Q: This site on PqqD sets a mixed chemical problem: oily helix and strand side chains lie among acidic and basic ones, so a binder must cover grease without stranding charge. The target is the pyrroloquinoline quinone biosynthesis peptide chaperone PqqD from Actinomycetes, possibly one domain of it. The binder is an antibody Fv, numbered sequentially along each chain.

Target sequence: MDESSRPELTPHVRVTFDRVREQHLLLAPEAVSVLNPTGAAVLELCDGRRSVAEIVEELRGRYEHVPPDEVAQFLARLVGKRYLEVRDA

Starting binder, heavy and light chains: VH: EVQLLESGPELVRLGASVKVSCKASGYSFTDYFMYWVKQSHGKSLEWIGYIYPYNGSTSYNQKFKGKATLTVDKSSSTAFMHLNSLTSEDSAVYYCARALGLIIDFGAMGYWGQGTSVTVSS VL: DIVMTQAAPSVPVTPGESVSISCRSSKSLEDVFVPNRLYWFLQRPGQSPQLLIYRASERASGVPDRFSGSGSGTAFTLRISKVEAEDVGVYYCMQGLQLPFTFGGGTKLDVK

A model of the two together, with the target as the first chain:
Amino acid sequence: MDESSRPELTPHVRVTFDRVREQHLLLAPEAVSVLNPTGAAVLELCDGRRSVAEIVEELRGRYEHVPPDEVAQFLARLVGKRYLEVRDA
Amino acid sequence: EVQLLESGPELVRLGASVKVSCKASGYSFTDYFMYWVKQSHGKSLEWIGYIYPYNGSTSYNQKFKGKATLTVDKSSSTAFMHLNSLTSEDSAVYYCARALGLIIDFGAMGYWGQGTSVTVSS
Amino acid sequence: DIVMTQAAPSVPVTPGESVSISCRSSKSLEDVFVPNRLYWFLQRPGQSPQLLIYRASERASGVPDRFSGSGSGTAFTLRISKVEAEDVGVYYCMQGLQLPFTFGGGTKLDVK
């Protein structure tokens, strides 16, 4: 995914926290997936206004080395599944 | 080359404590979760929990809450597991492990320590 | 917790033959990011577990192509074609869909 892309969760996809199992979830119409804390933090910043580069930079305060390639691959998989939309800058 | 080197075998008394170490090399220690896994003799593997070395955050299998405590020392790239109030049920081999990836393949434990045998004597 | 079941505690095999090892989960392991959160490990005698398969069907680095994984949802199979002597050990499946991660009971490959 291009660093200038501006990803946004589609209307039927959300991130939530399962208080029983104390884990983050991605909820989609026919799928539920566990997110690790880093994946959840990335998706919480996918508001259509932040670029991938801006998402990575904002996460650096919480993680010593954010892996930009892994973030880009993660977001690209969700775009391919139509759980994210991309707005170009 | 990713390597995880665990501390040597432990023979300990009932009711005592033990601390197992796992020294990491060949990668950026703070960037990946470290997992711990128990294997009792002749039995399957049990996931104990993880620690994220960057900030020390942990998650535990409920079965091991109160039994195991996970910590790290970032300066030595070493993860630790402390087991308290040992009983014969705690006799096992304990592994540290790292997944292939942080976000997508965080469950794919592709790198393992050699295991630390803990024997609790009566 | 998700229960992982390997119904066969051991599977006999003659070197050069093919064998299949089954694993079932109490809940679908389908995932948004990858097809299934299912992993296979081999533990050879006296050794640590070794990751063989992740995402139900992807071979880990250095794993020979005679190992293949298949299945989806709640039913999974590890196939070993042309078994070799070095394939002796216990095979474990594991789910990584939800915490705590859980392993099957293991299937010993019993080479005749």

How does the starting binder meet this surface?

A: In the modelled complex, heavy-chain CDR3 crosses the middle, with Leu102, Ile103, Ile104 and Phe106 meeting target residues from Asn36 to Phe74. Heavy-chain CDR1 and CDR2 reach target Pro37 and the Arg62 to His65 loop. Light-chain Val32 and Phe33 cover target Leu26, Leu35, Phe74, Leu78 and Tyr83. These structures are computed, and so is every verdict below: nothing was measured in a laboratory, and a model predicts each effect on binding. Each design is compared with the parent, the best binder so far.

Q: Suppose light-chain Leu97Ile, in CDR3, were introduced into the binder. What would happen to its binding?

A: Probably little change at all, so the parent stays. Leu97 only grazes target Val34, and Ile97 does the same. The likely reason is that a side chain with so little contact has little to lose.

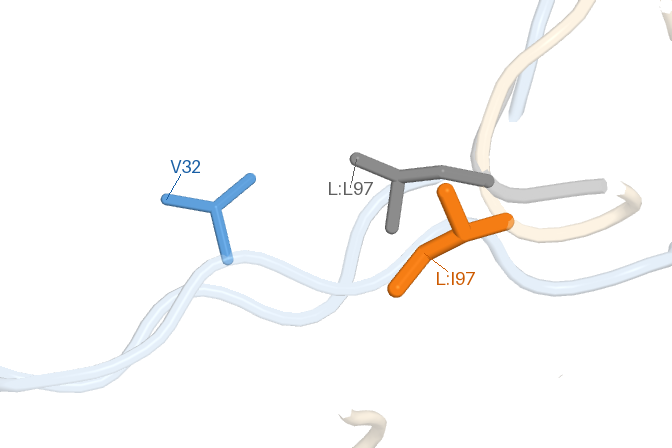
Light-chain Leu97Ile with target Val32 drawn; the old side chain is gray, the new one orange and the target blue. The close-ups each come from a single predicted structure, whose polar contacts are dashed; the text goes by what most predictions agree on, which may be fewer bonds.

Q: After light-chain Leu97Asn, at that same position, how well does this binder bind?

A: Probably about as well as before, and the parent is kept. Asn97 is polar where Leu97 was oily, yet it too has only marginal contact with target Val34. Elsewhere, heavy-chain Tyr50 now rests on target Pro37, while heavy-chain Phe33 no longer lies against target Asn36. The position seems too peripheral for polarity to matter much.

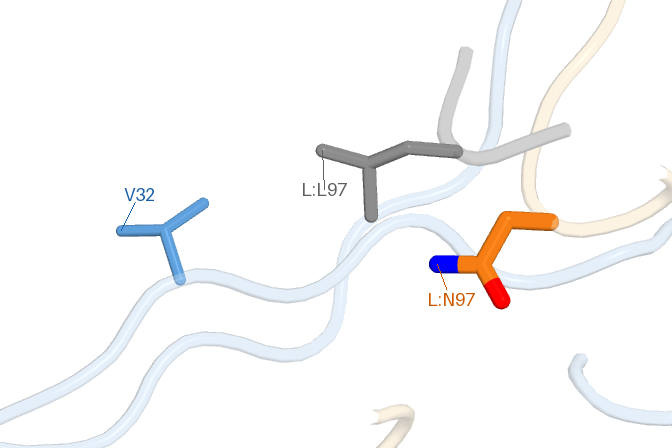
Light-chain Leu97Asn, with target Val32 drawn.

Q: Is binding to the target preserved in the heavy-chain Phe106Met variant, changed in CDR3?

A: No, it's predicted to be greatly reduced, and Phe106 stays. In the parent its ring lies against target Asn36. The model finds no reliable placement for the Met106 variant, so there are no new contacts to compare. Met is also oily, so the loss may reflect the missing aromatic ring.

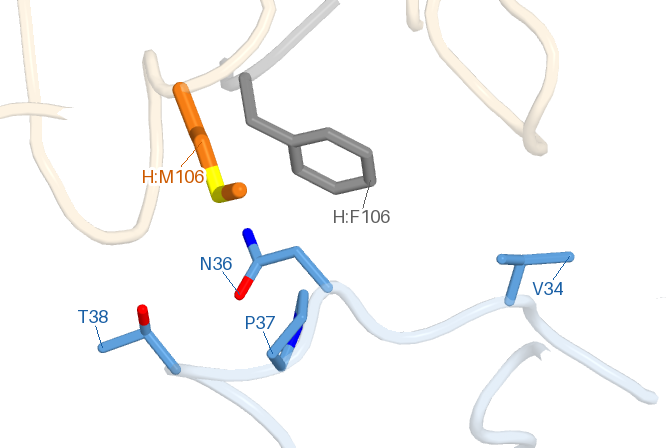
Heavy-chain Phe106Met, with target Val34, Asn36, Pro37 and Thr38 drawn.

Q: Is binding to the target enhanced by the heavy-chain Ile103Val variant, also in CDR3?

A: No, it is predicted to be diminished, and the parent keeps Ile103. That residue sits against target Thr38, Glu70, Val71 and Phe74, and its backbone hydrogen-bonds to Glu70. The Val103 complex is not modelled with confidence. Val is oily but one carbon smaller, so it probably fills this contact less fully.

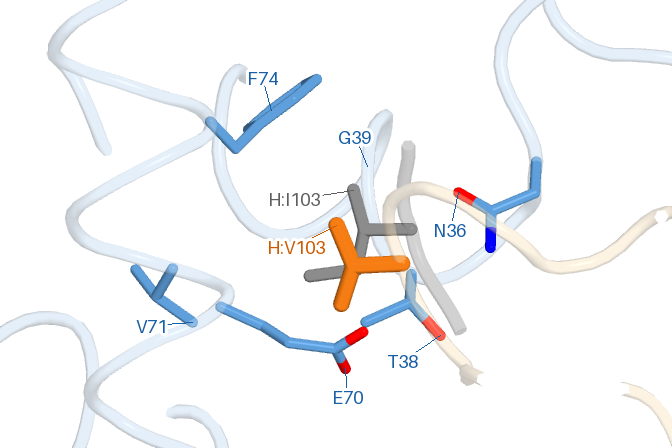
Heavy-chain Ile103Val, with target Asn36, Thr38, Gly39, Glu70, Val71 and Phe74 drawn.

Q: True or false: heavy-chain Leu102Ser, one residue earlier in CDR3, makes the binder a weaker binder of the target.

A: True, it is expected to become weaker, so Leu102 remains. In the parent, Leu102 covers target Thr38, and its backbone hydrogen-bonds to Asn36 and Glu70. The variant has no trustworthy pose. Ser is small and polar, and probably cannot replace the oily surface that Leu supplies.

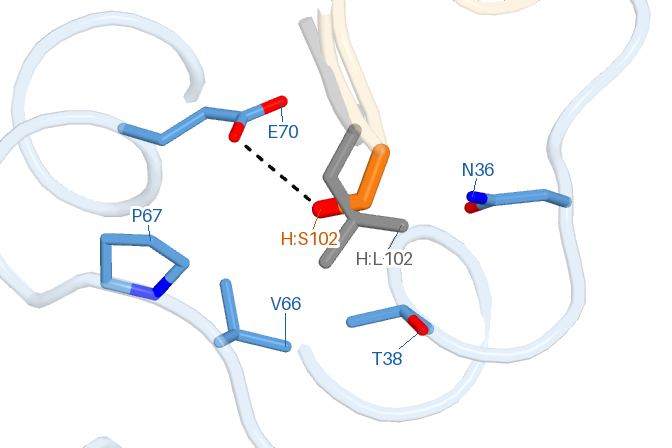
Heavy-chain Leu102Ser, with target Asn36, Thr38, Val66, Pro67 and Glu70 drawn.

Q: Suppose heavy-chain Tyr50Val, in CDR2, were introduced into the binder. What would happen to its binding?

A: It would probably weaken a great deal, so the parent is unchanged. Tyr50 has only a slight contact with target Pro37, and the Val50 variant yields no dependable pose. Val lacks the ring and much of the bulk of Tyr, which may matter here, but so small a contact does not explain so large a predicted loss.

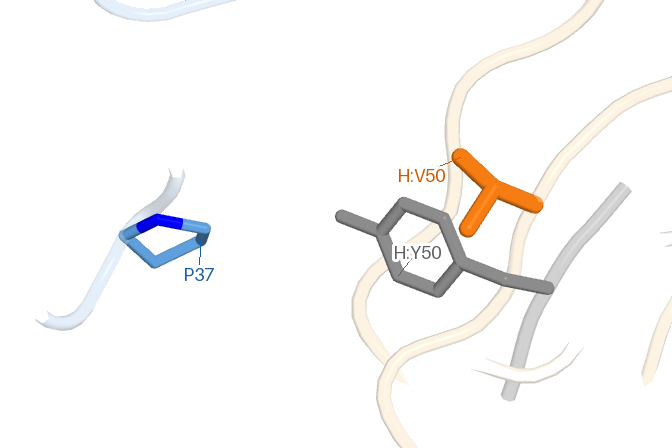
Heavy-chain Tyr50Val, with target Pro37 drawn.

Q: After heavy-chain Ile103His, back in CDR3, how well does this binder bind?

A: Probably much less well than before, and Ile103 is retained. The residue being replaced lies against target Thr38, Glu70, Val71 and Phe74. No pose of the His103 variant can be relied on. His is polar, which likely suits the oily Val71 and Phe74 poorly.

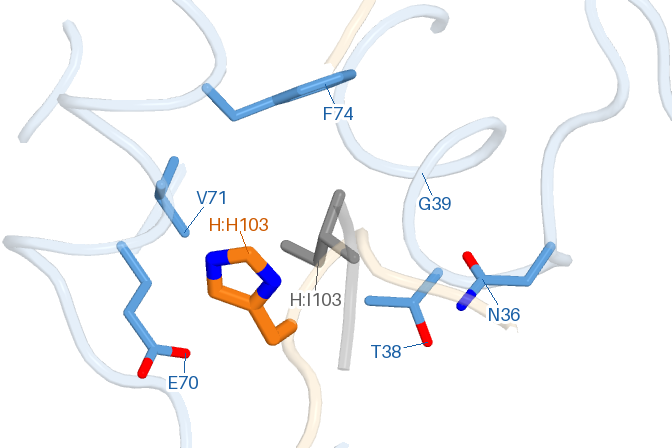
Heavy-chain Ile103His, with target Asn36, Thr38, Gly39, Glu70, Val71 and Phe74 drawn.

Q: Is binding to the target preserved in the heavy-chain Ser28Thr variant, changed in CDR1?

A: Yes, it is predicted to be essentially preserved, though not improved, so the parent stands. Ser28 brushes target His65, and Thr28 makes no lasting contact with the target. Losing so faint a touch probably costs little, and the two side chains are chemically alike.

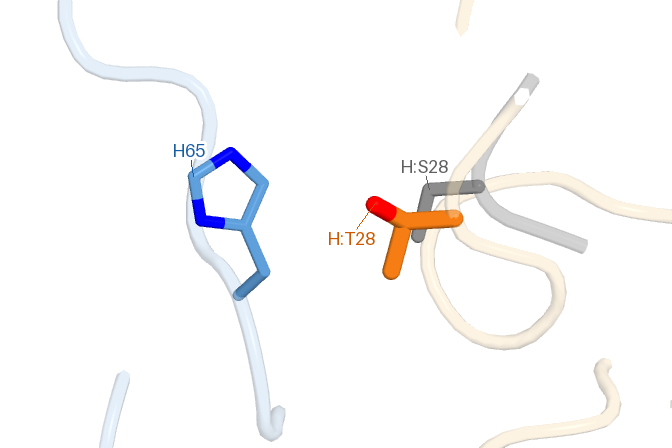
Heavy-chain Ser28Thr, with target His65 drawn.

Q: Is binding to the target enhanced by the heavy-chain Ile103Glu variant, in CDR3?

A: No, it is predicted to be sharply diminished, and the parent again keeps Ile103. The oily side chain that met target Thr38, Glu70, Val71 and Phe74 gives way to an acidic one, and the modelling gives no firm pose. A negative charge beside target Glu70 is likely to be repelled.

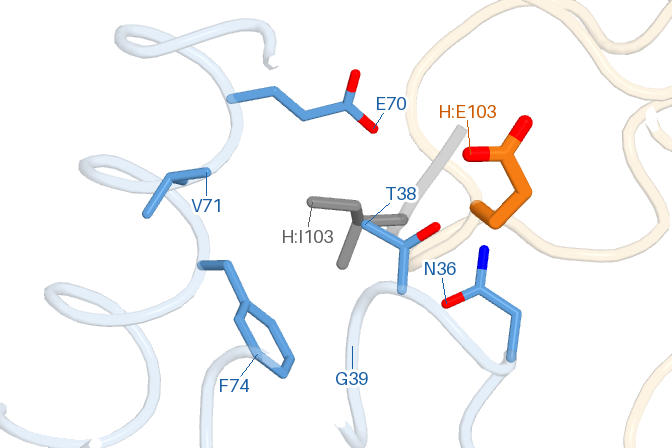
Heavy-chain Ile103Glu, laid onto the earlier design's pose, with target Asn36, Thr38, Gly39, Glu70, Val71 and Phe74 drawn.

Q: True or false: heavy-chain Gly101Asp, in CDR3, makes the binder a weaker binder of the target.

A: True, it is predicted to become weaker, and Gly101 stays. Gly101 comes only just within reach of target Glu70. The Asp101 variant has no well-defined pose, so its contacts are unknown. Asp adds a negative charge near an acidic target residue, a plausible source of repulsion.

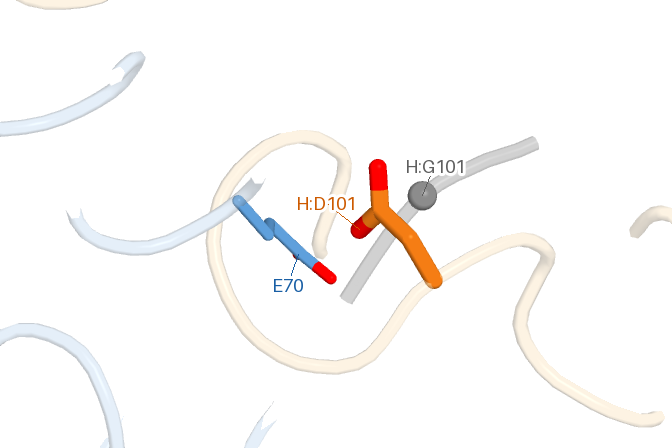
Heavy-chain Gly101Asp, with target Glu70 drawn.

Q: Suppose heavy-chain Phe33Ile, in CDR1, were introduced into the binder. What would happen to its binding?

A: It would likely improve, and Ile33 is carried into the new parent. Phe33 rests on target Asn36 and Pro37, and Ile33 keeps both contacts. Nearby, heavy-chain Ser28 now touches target Glu64, while Asp31 lies against Tyr63 and its side chain hydrogen-bonds to the Glu64 backbone. In exchange, heavy-chain Thr30 loses its hydrogen bond to Glu64 and Tyr54 its contact with Tyr63. Perhaps the smaller, still oily side chain lets the neighboring loop settle better.

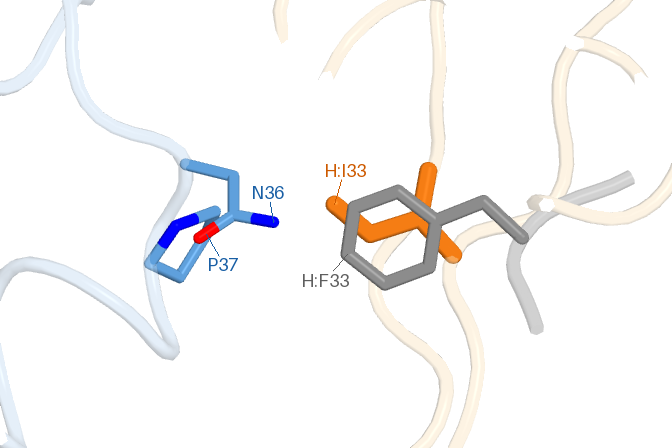
Heavy-chain Phe33Ile, with target Asn36 and Pro37 drawn.

Q: After heavy-chain Ser59Tyr, in CDR2, how well does this binder bind?

A: Probably better than before, so Tyr59 joins Ile33 in the parent. The local contacts do not explain it: the Ser59 side chain hydrogen-bonds to the backbone of target Glu22, whereas Tyr59 merely skims Arg21 and Glu22. Farther away, light-chain Pro35 gains contact with target Arg77 and light-chain Leu99 with Val34, while heavy-chain Ile33 gives up Asn36. Light-chain Arg55 also no longer sits near the like-charged Arg77, which may help, though whether Tyr59 causes that shift is unclear.

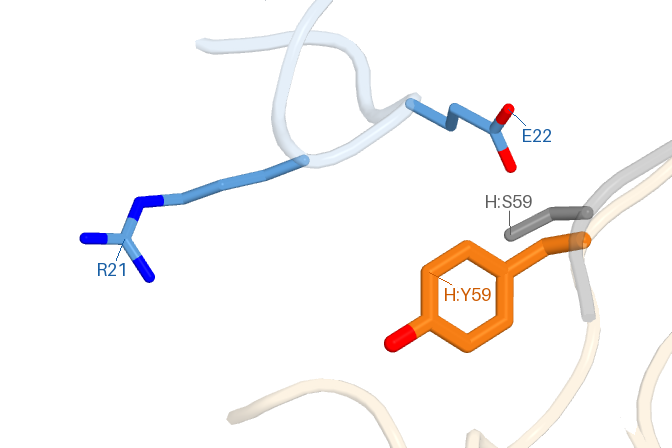
Heavy-chain Ser59Tyr, with target Arg21 and Glu22 drawn.

Q: Is binding to the target preserved in the heavy-chain Phe106Leu variant, changed in CDR3 of this new parent?

A: No, it's predicted to be greatly reduced, and Phe106 stays. Phe106 now covers target Val34, Leu35 and Asn36; Leu106 keeps the last two but loses Val34. Heavy-chain Tyr52 gains a hydrogen bond to Thr38 and Leu102 a contact with it, while heavy-chain Ile104 leaves Gln73 and light-chain Pro35 leaves Arg77. Like Met, Leu is oily but has no ring, so an aromatic side chain again seems to be what is missing.

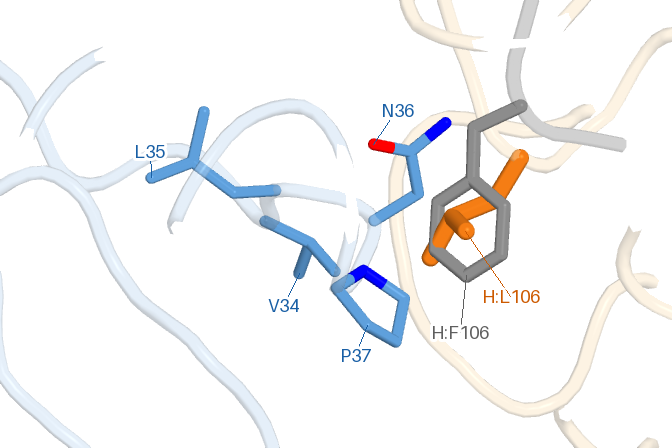
Heavy-chain Phe106Leu, with target Val34, Leu35, Asn36 and Pro37 drawn.

Q: Is binding to the target enhanced by the heavy-chain Ile103Glu variant, now that the parent carries Ile33 and Tyr59?

A: No, it is again predicted to be sharply diminished, and Ile103 remains. In this parent, Ile103 lies against target Glu70, Val71 and Phe74, with backbone hydrogen bonds to Asn36 and Glu70. The Glu103 variant once more lacks a convincing pose. The same charge clash with Glu70 likely applies, and the two earlier gains do not offset it.

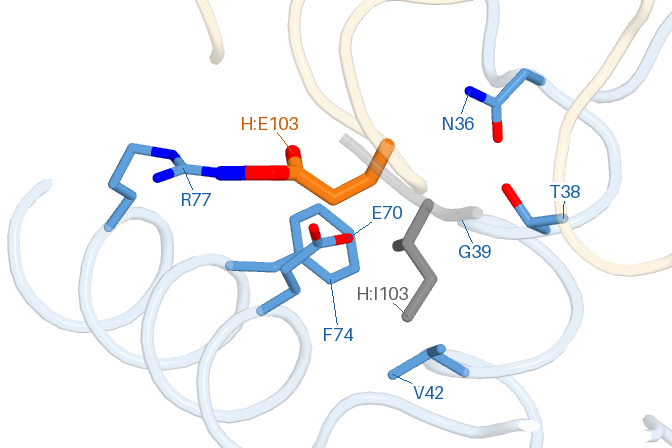
Heavy-chain Ile103Glu in the later parent, with target Asn36, Thr38, Gly39, Val42, Glu70, Phe74 and Arg77 drawn.

Q: True or false: heavy-chain Tyr52Phe, in CDR2, makes the binder a weaker binder of the target.

A: False, it is predicted to become a stronger binder, and Phe52 enters the parent. Tyr52 rests on target Pro37 and Tyr63 and hydrogen-bonds to Tyr63. Phe52 gives up that bond, keeps both contacts and adds Thr38. Around it, heavy-chain Asp31 meets Glu64, Tyr54 meets Tyr63, and Leu102 trades Pro67 for Thr38. The ring seems to matter more here than the hydroxyl.

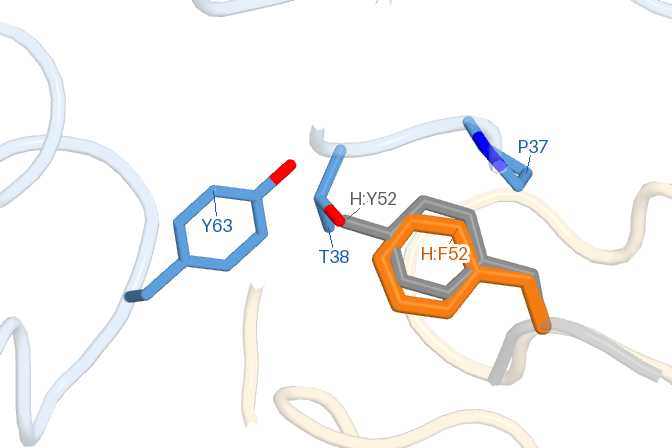
Heavy-chain Tyr52Phe, with target Pro37, Thr38 and Tyr63 drawn.

Q: Which design is best overall?

A: The last parent, carrying heavy-chain Phe33Ile, Ser59Tyr and Tyr52Phe. It is predicted to bind far better than the starting binder, through a confidently modelled interface.

Final binder, heavy and light chains: VH: EVQLLESGPELVRLGASVKVSCKASGYSFTDYIMYWVKQSHGKSLEWIGYIFPYNGSTYYNQKFKGKATLTVDKSSSTAFMHLNSLTSEDSAVYYCARALGLIIDFGAMGYWGQGTSVTVSS VL: DIVMTQAAPSVPVTPGESVSISCRSSKSLEDVFVPNRLYWFLQRPGQSPQLLIYRASERASGVPDRFSGSGSGTAFTLRISKVEAEDVGVYYCMQGLQLPFTFGGGTKLDVK

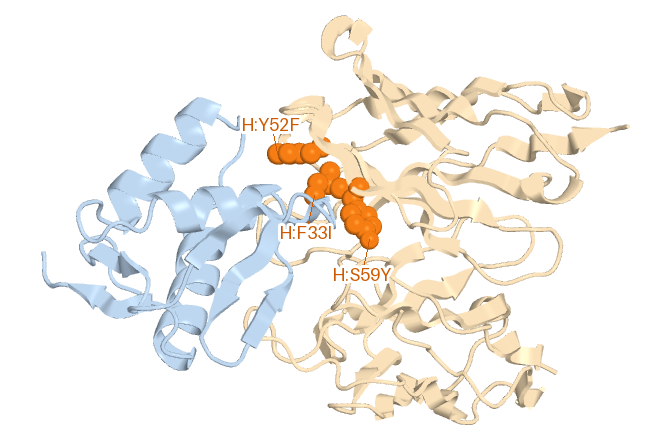
The whole final complex, with the target pale blue, the binder pale orange and the side chains that differ from the start shown as orange spheres.

Q: What, then, does this target want from a binder?

A: The predictions favor an oily heavy-chain CDR3 at the center. Position 103 wants Ile: Val is predicted to be worse, and His and Glu far worse. Position 106 wants Phe, since neither Met nor Leu substitutes well, and position 102 favors Leu over Ser. Around target Pro37, the predictions favor Tyr over Val at heavy-chain 50, Ile over Phe at 33, and Phe over Tyr at 52. Tyr is also favored over Ser at 59, for reasons the contacts leave open.

Avoid adding acidic side chains near target Glu70, as at heavy-chain 101 and 103. Heavy-chain 28 and light-chain 97 look tolerant of the few changes tried. In the final model, heavy-chain Lys65 pairs with target Glu22, and light-chain Phe33 covers Leu26, Leu35, Phe74 and Leu78. Both look worth keeping, though no substitution tested either.